Mutations in a nanobody directed at a YtkA-like domain

The binder, a nanobody, covered a patch of β-strands and adjoining loops on a YtkA-like domain-containing protein from unclassified Gammaproteobacteria. Every structure and binding effect described here was computed rather than measured.

Target sequence: MKKNKFHASTLWTTALFLLLPLSIIAAESGIEATQGKSWKSAAGKFRVSYSSELEPIIINQIHHWILHLETIDGEPVPDAEIIVTGGMPAHNHGLPTSPRSTQYLGNGDYQIEGMRFHMAGYWEITVTINTGGVSDMVLIPLEL

Starting binder: EVQLVESGGGLVQAGGSLRLSCVASGINLGYRLLAWYRQPPGNERDWVATIDPETTLYADSVKGRFTVSRDNAKNTLYLQMNSLEPEDTATYYCWDARDDIWGQGTLVTVSS

Here is the predicted structure of the unmutated complex.
Amino acid sequence: MKKNKFHASTLWTTALFLLLPLSIIAAESGIEATQGKSWKSAAGKFRVSYSSELEPIIINQIHHWILHLETIDGEPVPDAEIIVTGGMPAHNHGLPTSPRSTQYLGNGDYQIEGMRFHMAGYWEITVTINTGGVSDMVLIPLEL
Amino acid sequence: EVQLVESGGGLVQAGGSLRLSCVASGINLGYRLLAWYRQPPGNERDWVATIDPETTLYADSVKGRFTVSRDNAKNTLYLQMNSLEPEDTATYYCWDARDDIWGQGTLVTVSS
């Protein structure tokens, strides 16, 4: 009965393999924390995501966003007019600038110039999309 | 608890008018993206209109006939419906985009 101590040693080597996932989990949790978000439009026609030139966004510094626009089925949308508005619900005022799309970059990506936030706090960014006679809006919540 | 409550629905003849109200409690509607949707009997819910502080959008089927507005002092979203058609018959819902909250709906029936 106790001659099977080798089987206990084999179980310990199996336990060593279980410790490898711990290192992988730590790396993967970092990757998951950095993945971007996307938002569906109110009329349900589009999905939007963005990346900011500034990470983190610096108060009162003008910068650009790259905004990604696709249909709800994941097809890139070219030839849209994109207008960015927004404000702080708690302060009842809008953006200090008038950001707008200035260049189509391909694959559904648009350069949005003129981003600037003059106060820290909670913002609601509204992206208005006009393409092919279709109009829709997307709300993007943002905490600065 | 957060609630949206629609009212103002009813029976109206074609060509008539109704004003729907959506009263919020537990949240402040000011400076939010808000919308109206409708669900015709036996059909999917359709988008009607969206309002934010600077912009209002309408579905093509209601442009020129419907007007969305808000009264922040009353914490209320409105839908003014003019020149109603039988195709406008539906349950109308208000929606708050920030918190993804729907009202219970108010029925509008347009008779020919």

Residues are numbered sequentially along each chain, not by an antibody scheme. The target's strands presented Met137 and Leu139 near the acidic Glu124, with Ala42 and Ala43 in a neighbouring loop. Each candidate was made by mutating the best binder design so far and was compared with it.

Candidate 1. With Thr56Ile/Arg98Asn, the binder was predicted to bind less avidly than the starting design. In CDR3, Arg98 had rested against target Tyr122 and formed a salt bridge with Glu124, whereas Thr56 in CDR2 had only grazed target Met137. The variant could not be placed reliably. Losing the charge pair was a plausible cause, although the mutations were not separated.

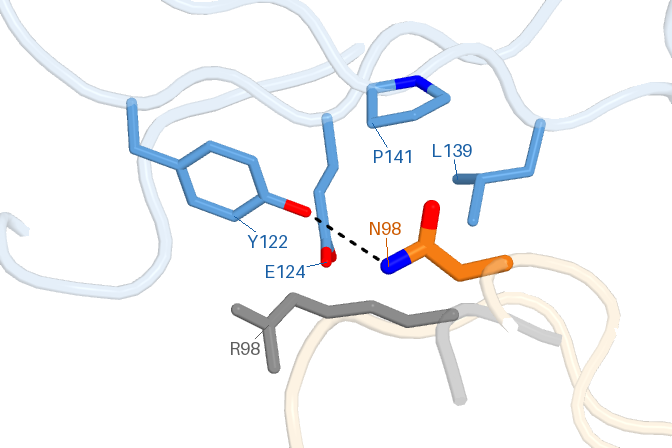
Arg98Asn near target Tyr122, Glu124 and Leu139, with the old side chain in gray, the new one in orange and target residues in blue. Only one of the repeated predictions is pictured each time, with dashes for its possible hydrogen bonds; the discussion ignores those that don't recur across predictions.

Candidate 2. Given Ala97Met, predicted binding rose sharply. Ala97 in CDR3 had touched only target Leu139; methionine kept that contact and reached Ser41 and Ala42, while binder Thr50 also settled against Ala42. A larger nonpolar side chain probably filled space beside Leu139 that alanine had left open. Met97 was carried forward.

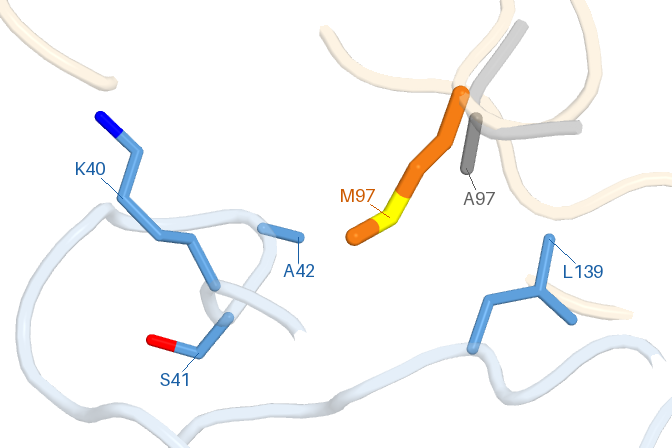
Ala97Met with target Lys40, Ser41, Ala42 and Leu139.

Candidate 3. Versus the best design so far, Tyr31Leu/Asp52Ile was predicted to bind far worse. Tyr31 in CDR1 had lain against target Asn92, and Asp52 in CDR2 against Met137. The binder adopted a different pose, with Leu31 brushing target Pro89 and Ile52 meeting Thr85. Neither mutation could be blamed individually.

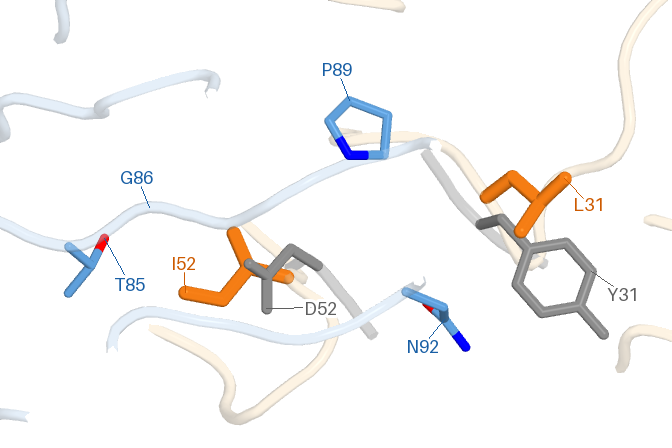
Tyr31Leu/Asp52Ile near target Thr85, Pro89 and Asn92, with the old binder laid onto the new pose.

Candidate 4. For Asp52His/Glu54Gly, modelled binding improved. His52 contacted target Thr126 as well as Met137, and Gly54 gave up the glutamate's marginal contact with Thr85. Binder Thr50 loosened from target Ala42 and Met137. The histidine ring may have covered this uncharged surface better, or shedding acidic groups from CDR2 may have helped. Both mutations were retained, their shares unresolved.

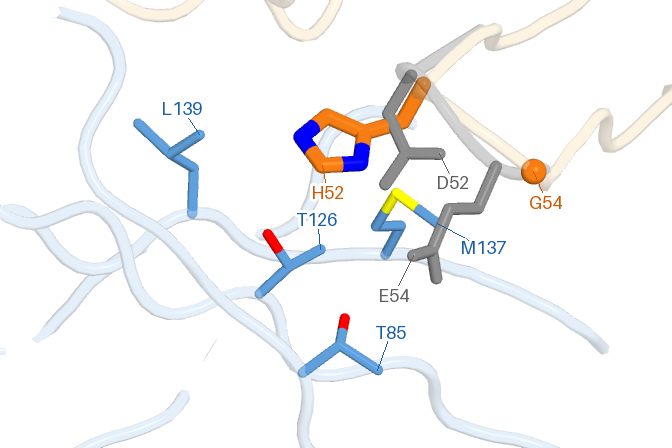
Asp52His/Glu54Gly with target Thr85, Thr126, Met137 and Leu139.

Candidate 5. Given Leu33Trp/Met97Tyr, the expected binding was greatly diminished. Leu33 in CDR1 had sat on target Met137 and Leu139, next to the patch covered by binder Met97. No dependable pose emerged, perhaps because the aromatic rings together overcrowded the space around Leu139.

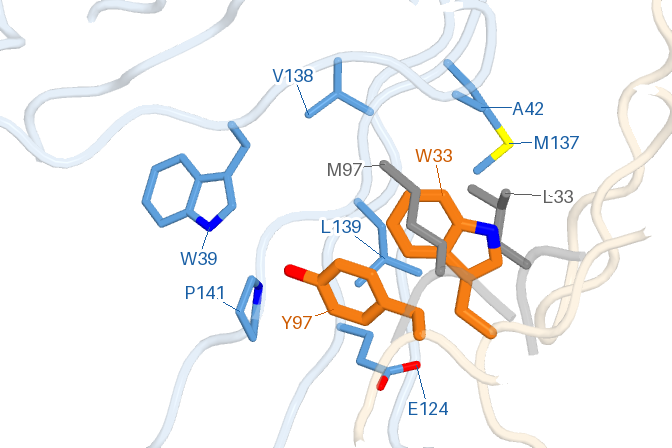
Leu33Trp/Met97Tyr near target Ala42, Glu124, Met137 and Leu139.

Candidate 6. The prediction for Tyr31Thr/Leu57Arg was a large loss of binding. Leu57 in CDR2 had lain along target Ser135 and Asp136, but the binder shifted and Arg57 met Ile83 instead. Thr31 touched target Pro89 and Asn92 and hydrogen-bonded to the Pro89 backbone. That new bond belonged to a different pose and did not rescue the pair.

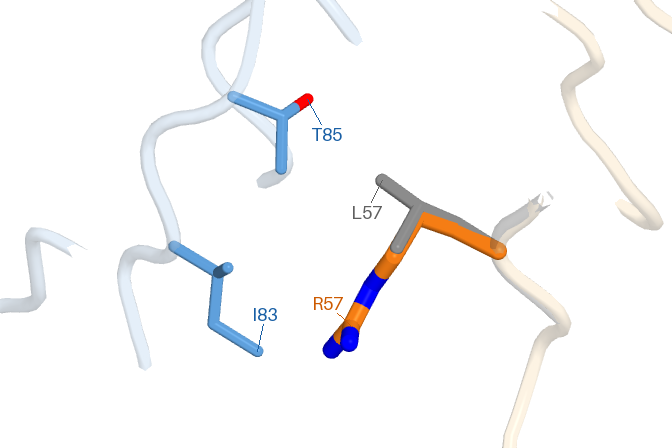
Leu57Arg near target Ile83 and Thr85, with the old binder laid onto the new pose.

Candidate 7. With the reversion Met97Ala, the binder was expected to bind much less avidly. Alanine kept target Leu139 but no longer reached Ser41 or Ala42. The result mirrored candidate 2, suggesting that nonpolar bulk here still mattered after the CDR2 changes.

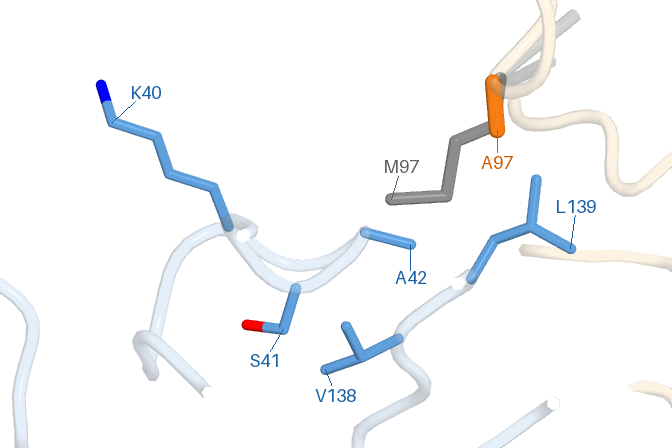
Met97Ala with target Ser41, Ala42, Val138 and Leu139.

Candidate 8. Given Leu33Trp/Met97Asn, predicted binding dropped steeply. The original residues had both packed against target Leu139, and without them the binder found no convincing pose. Tryptophan was shared with candidate 5, but a polar asparagine beside Leu139 could also have been responsible.

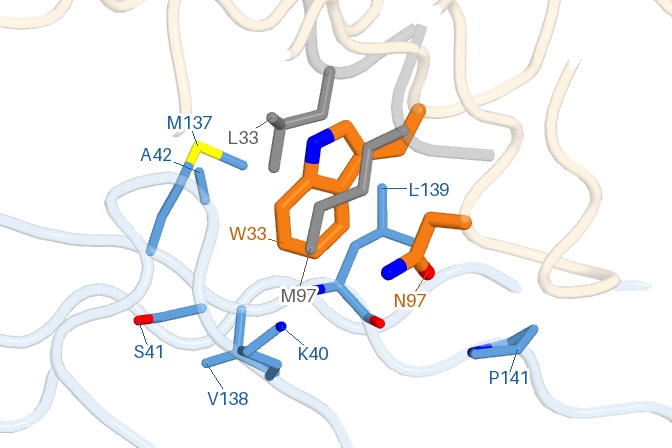
Leu33Trp/Met97Asn near target Ala42, Met137 and Leu139.

Candidate 9. Versus the best design so far, Tyr31Thr alone was predicted to bind better. Tyrosine had pressed against target Asn92, whereas threonine only skimmed Pro89, Asn92 and Glu124. These lighter contacts did not explain the gain. Thr31 was carried forward, and its result pointed to Leu57Arg as the likely liability in candidate 6.

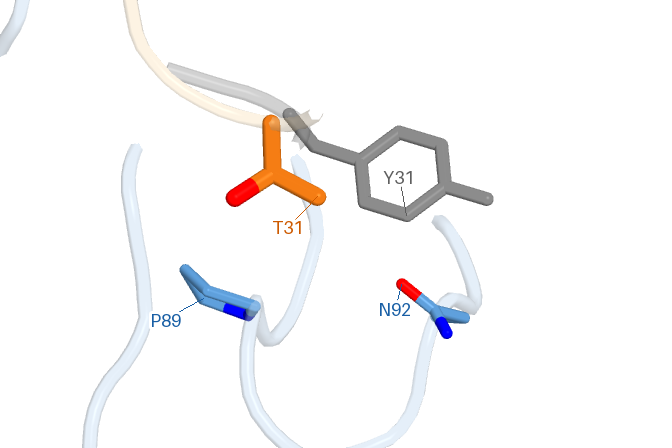
Tyr31Thr with target Pro89 and Asn92.

Candidate 10. For Thr55Ile, modelled binding stayed about where it was. Both side chains at this CDR2 position rested on target Met137. They share a β-branched shape, and exchanging the hydroxyl for more hydrocarbon apparently added little. Thr55 was kept.

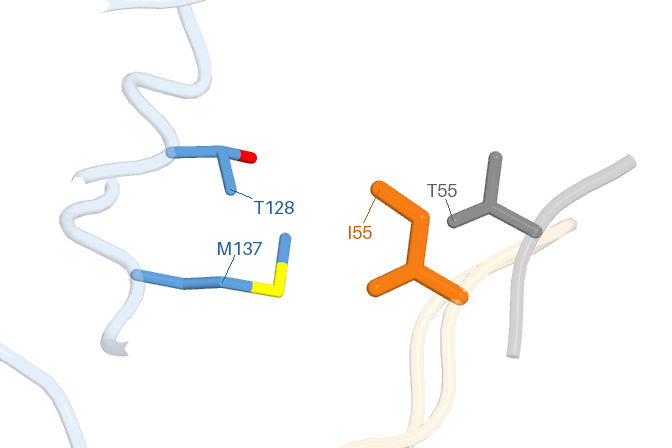
Thr55Ile with target Thr128 and Met137.

Candidate 11. Given Gly30Ser, the expected binding was essentially unaltered. Neither residue at this CDR1 position made lasting contact with the target, which probably explained the indifference. Gly30 remained.

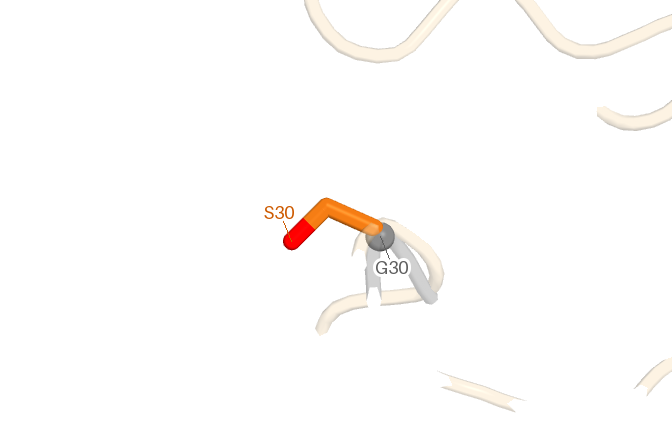
Gly30Ser, with no target residue close enough to be drawn.

Candidate 12. The prediction for Thr50Ala was a large loss of binding. Threonine and alanine at this CDR2 position both made only glancing contact with target Ala42 and Met137, so the contacts did not account for the result. Threonine may have supported neighbouring binder side chains.

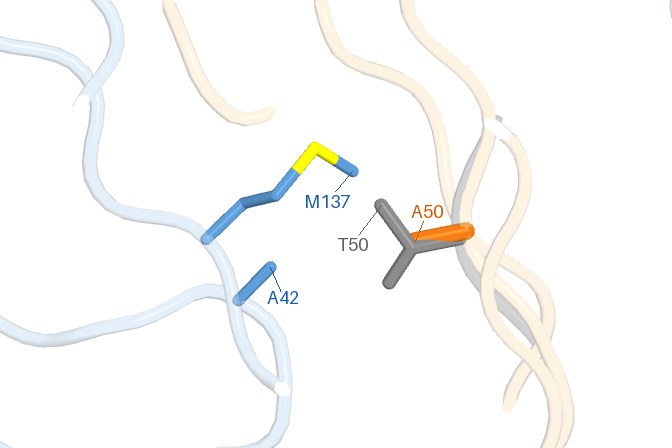
Thr50Ala with target Ala42 and Met137.

Candidate 13. With Leu57His, the binder was predicted to bind far less avidly. Leucine had lain along target Ser135, Asp136 and Met137, and the histidine variant had no well-defined pose. A flat, polar ring was probably a poor substitute for an aliphatic side chain against this strand.

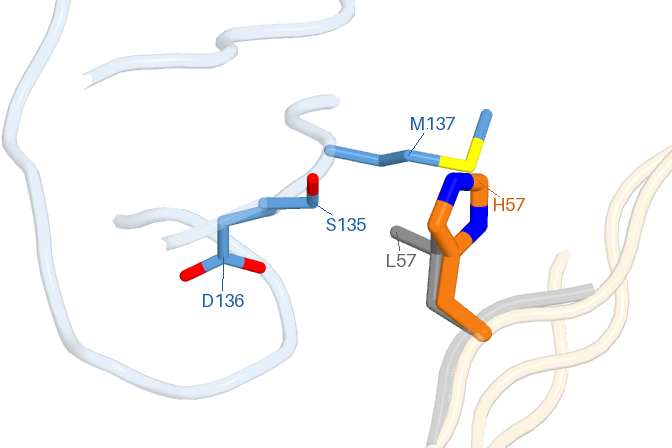
Leu57His near target Ser135, Asp136 and Met137, with the variant laid onto the earlier design's pose.

Candidate 14. Given Gly30Ser/Thr55Ile, predicted binding stayed roughly level. Ser30 remained clear of the target, and Ile55 sat on target Met137 as threonine had. The mutations were as neutral together as apart, and neither was adopted.

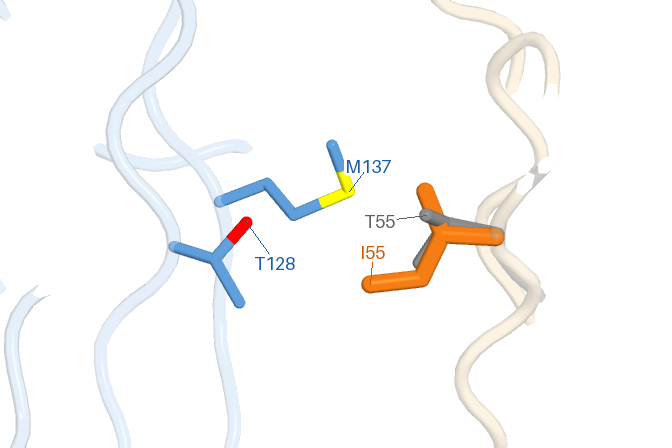
Thr55Ile with target Thr128 and Met137.

Candidate 15. Versus the best design so far, Leu57Lys/Met97Arg was predicted to bind far worse. In an altered pose, Lys57 left the target's Ser135–Met137 stretch for Thr85, and Arg97 kept Leu139 but lost Ser41 and Ala42. Either charge could have been costly at a site previously occupied by a nonpolar side chain.

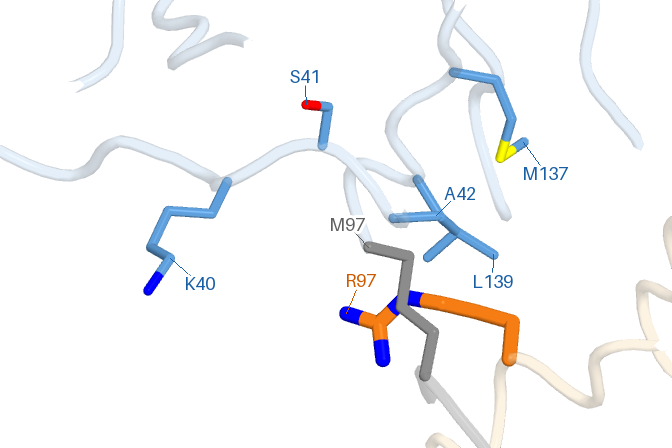
Met97Arg near target Ser41, Ala42, Met137 and Leu139.

Candidate 16. For Arg98Gln, modelled binding became much worse. Arginine had packed against target Pro89 and Glu124 and formed a salt bridge with the latter; with the shorter, neutral glutamine, no reliable pose was found. This single mutation supported the inference from candidate 1 that the charge pair helped anchor the binder.

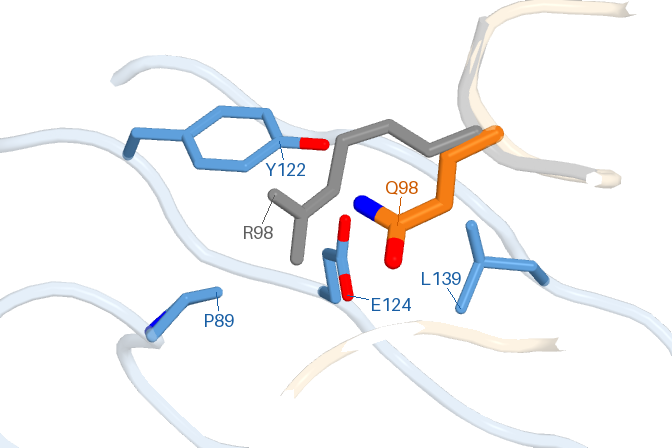
Arg98Gln near target Pro89, Tyr122 and Glu124, with the variant laid onto the earlier design's pose.

Candidate 17. Given Leu57Gly, the expected binding was severely diminished. The packing against target Ser135, Asp136 and Met137 disappeared, and the binder changed pose. Since removing the side chain was harmful too, the earlier losses at this position probably reflected the missing leucine and not merely the polar replacements.

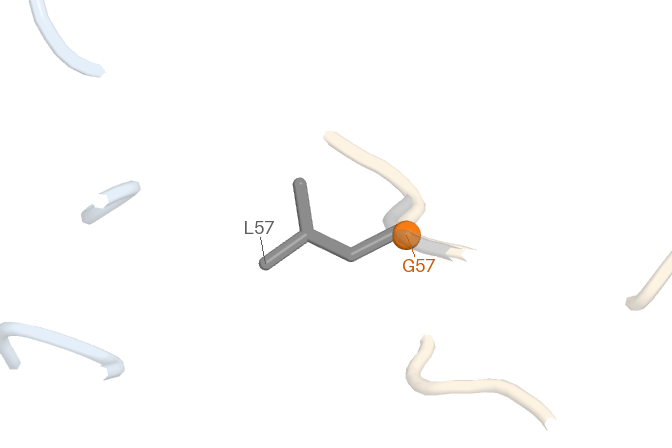
Leu57Gly, with the old binder laid onto the new pose and no target residue close enough to be drawn.

Candidate 18. The prediction for Met97Val was little change in binding. Valine held target Leu139 but not Ser41 or Ala42, and binder Arg98 lost its packing against target Glu124. Alanine had also touched only Leu139 yet fared far worse, so nonpolar bulk beside Leu139 may have mattered more than reaching the loop. Met97 was kept.

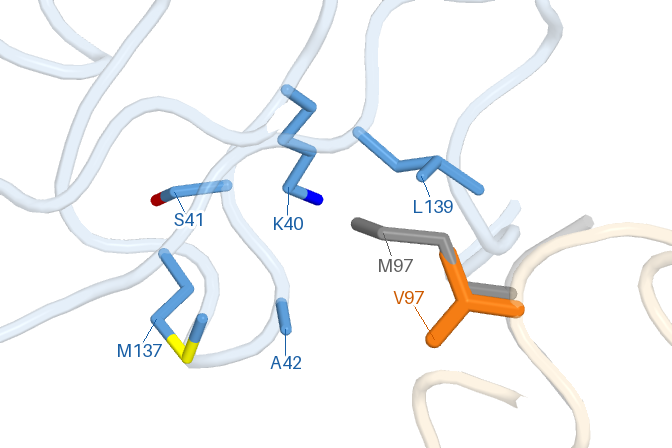
Met97Val with target Ser41, Ala42, Met137 and Leu139.

The best design overall was candidate 9, which carried Tyr31Thr/Asp52His/Glu54Gly/Ala97Met. It had a confidently modelled interface and was predicted to bind far better than the starting design.

Final binder: EVQLVESGGGLVQAGGSLRLSCVASGINLGTRLLAWYRQPPGNERDWVATIHPGTTLYADSVKGRFTVSRDNAKNTLYLQMNSLEPEDTATYYCWDMRDDIWGQGTLVTVSS

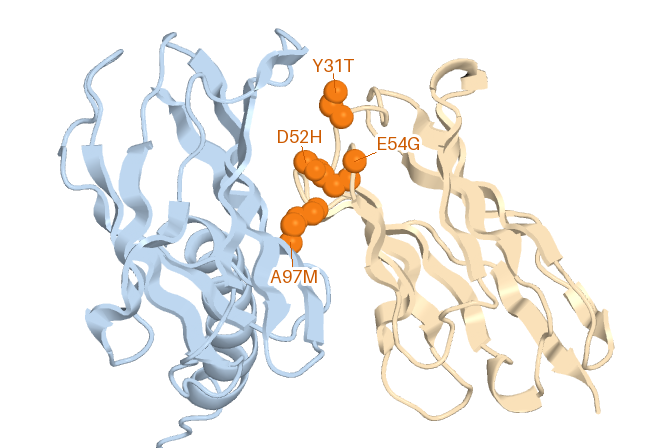
The whole final complex, with the target in pale blue, the binder in pale orange and side chains that differ from the start as orange spheres.

The predictions favored nonpolar coverage of target Met137 and Leu139, with a salt bridge alongside. On the binder, this meant leucine at position 57 against target Ser135–Met137, methionine or valine at 97 against Leu139, and arginine at 98 paired with Glu124. Binder Leu33 also covered Met137 and Leu139, while framework residues Tyr37 and Trp47, with Trp95 of CDR3, held the target's Ala42 loop; none of these was mutated alone. Threonine was preferred at binder positions 31 and 50, and His52/Gly54 was favored as a pair. Positions 30 and 55 tolerated the modest changes tried.

The predictions argued against replacing Leu57 with a polar residue or glycine, neutralizing Arg98, or trimming position 50 or 97 to alanine. Tryptophan at 33, isoleucine at 52, and aromatic, polar or charged residues at 97 were also disfavored, but only in combination with other mutations.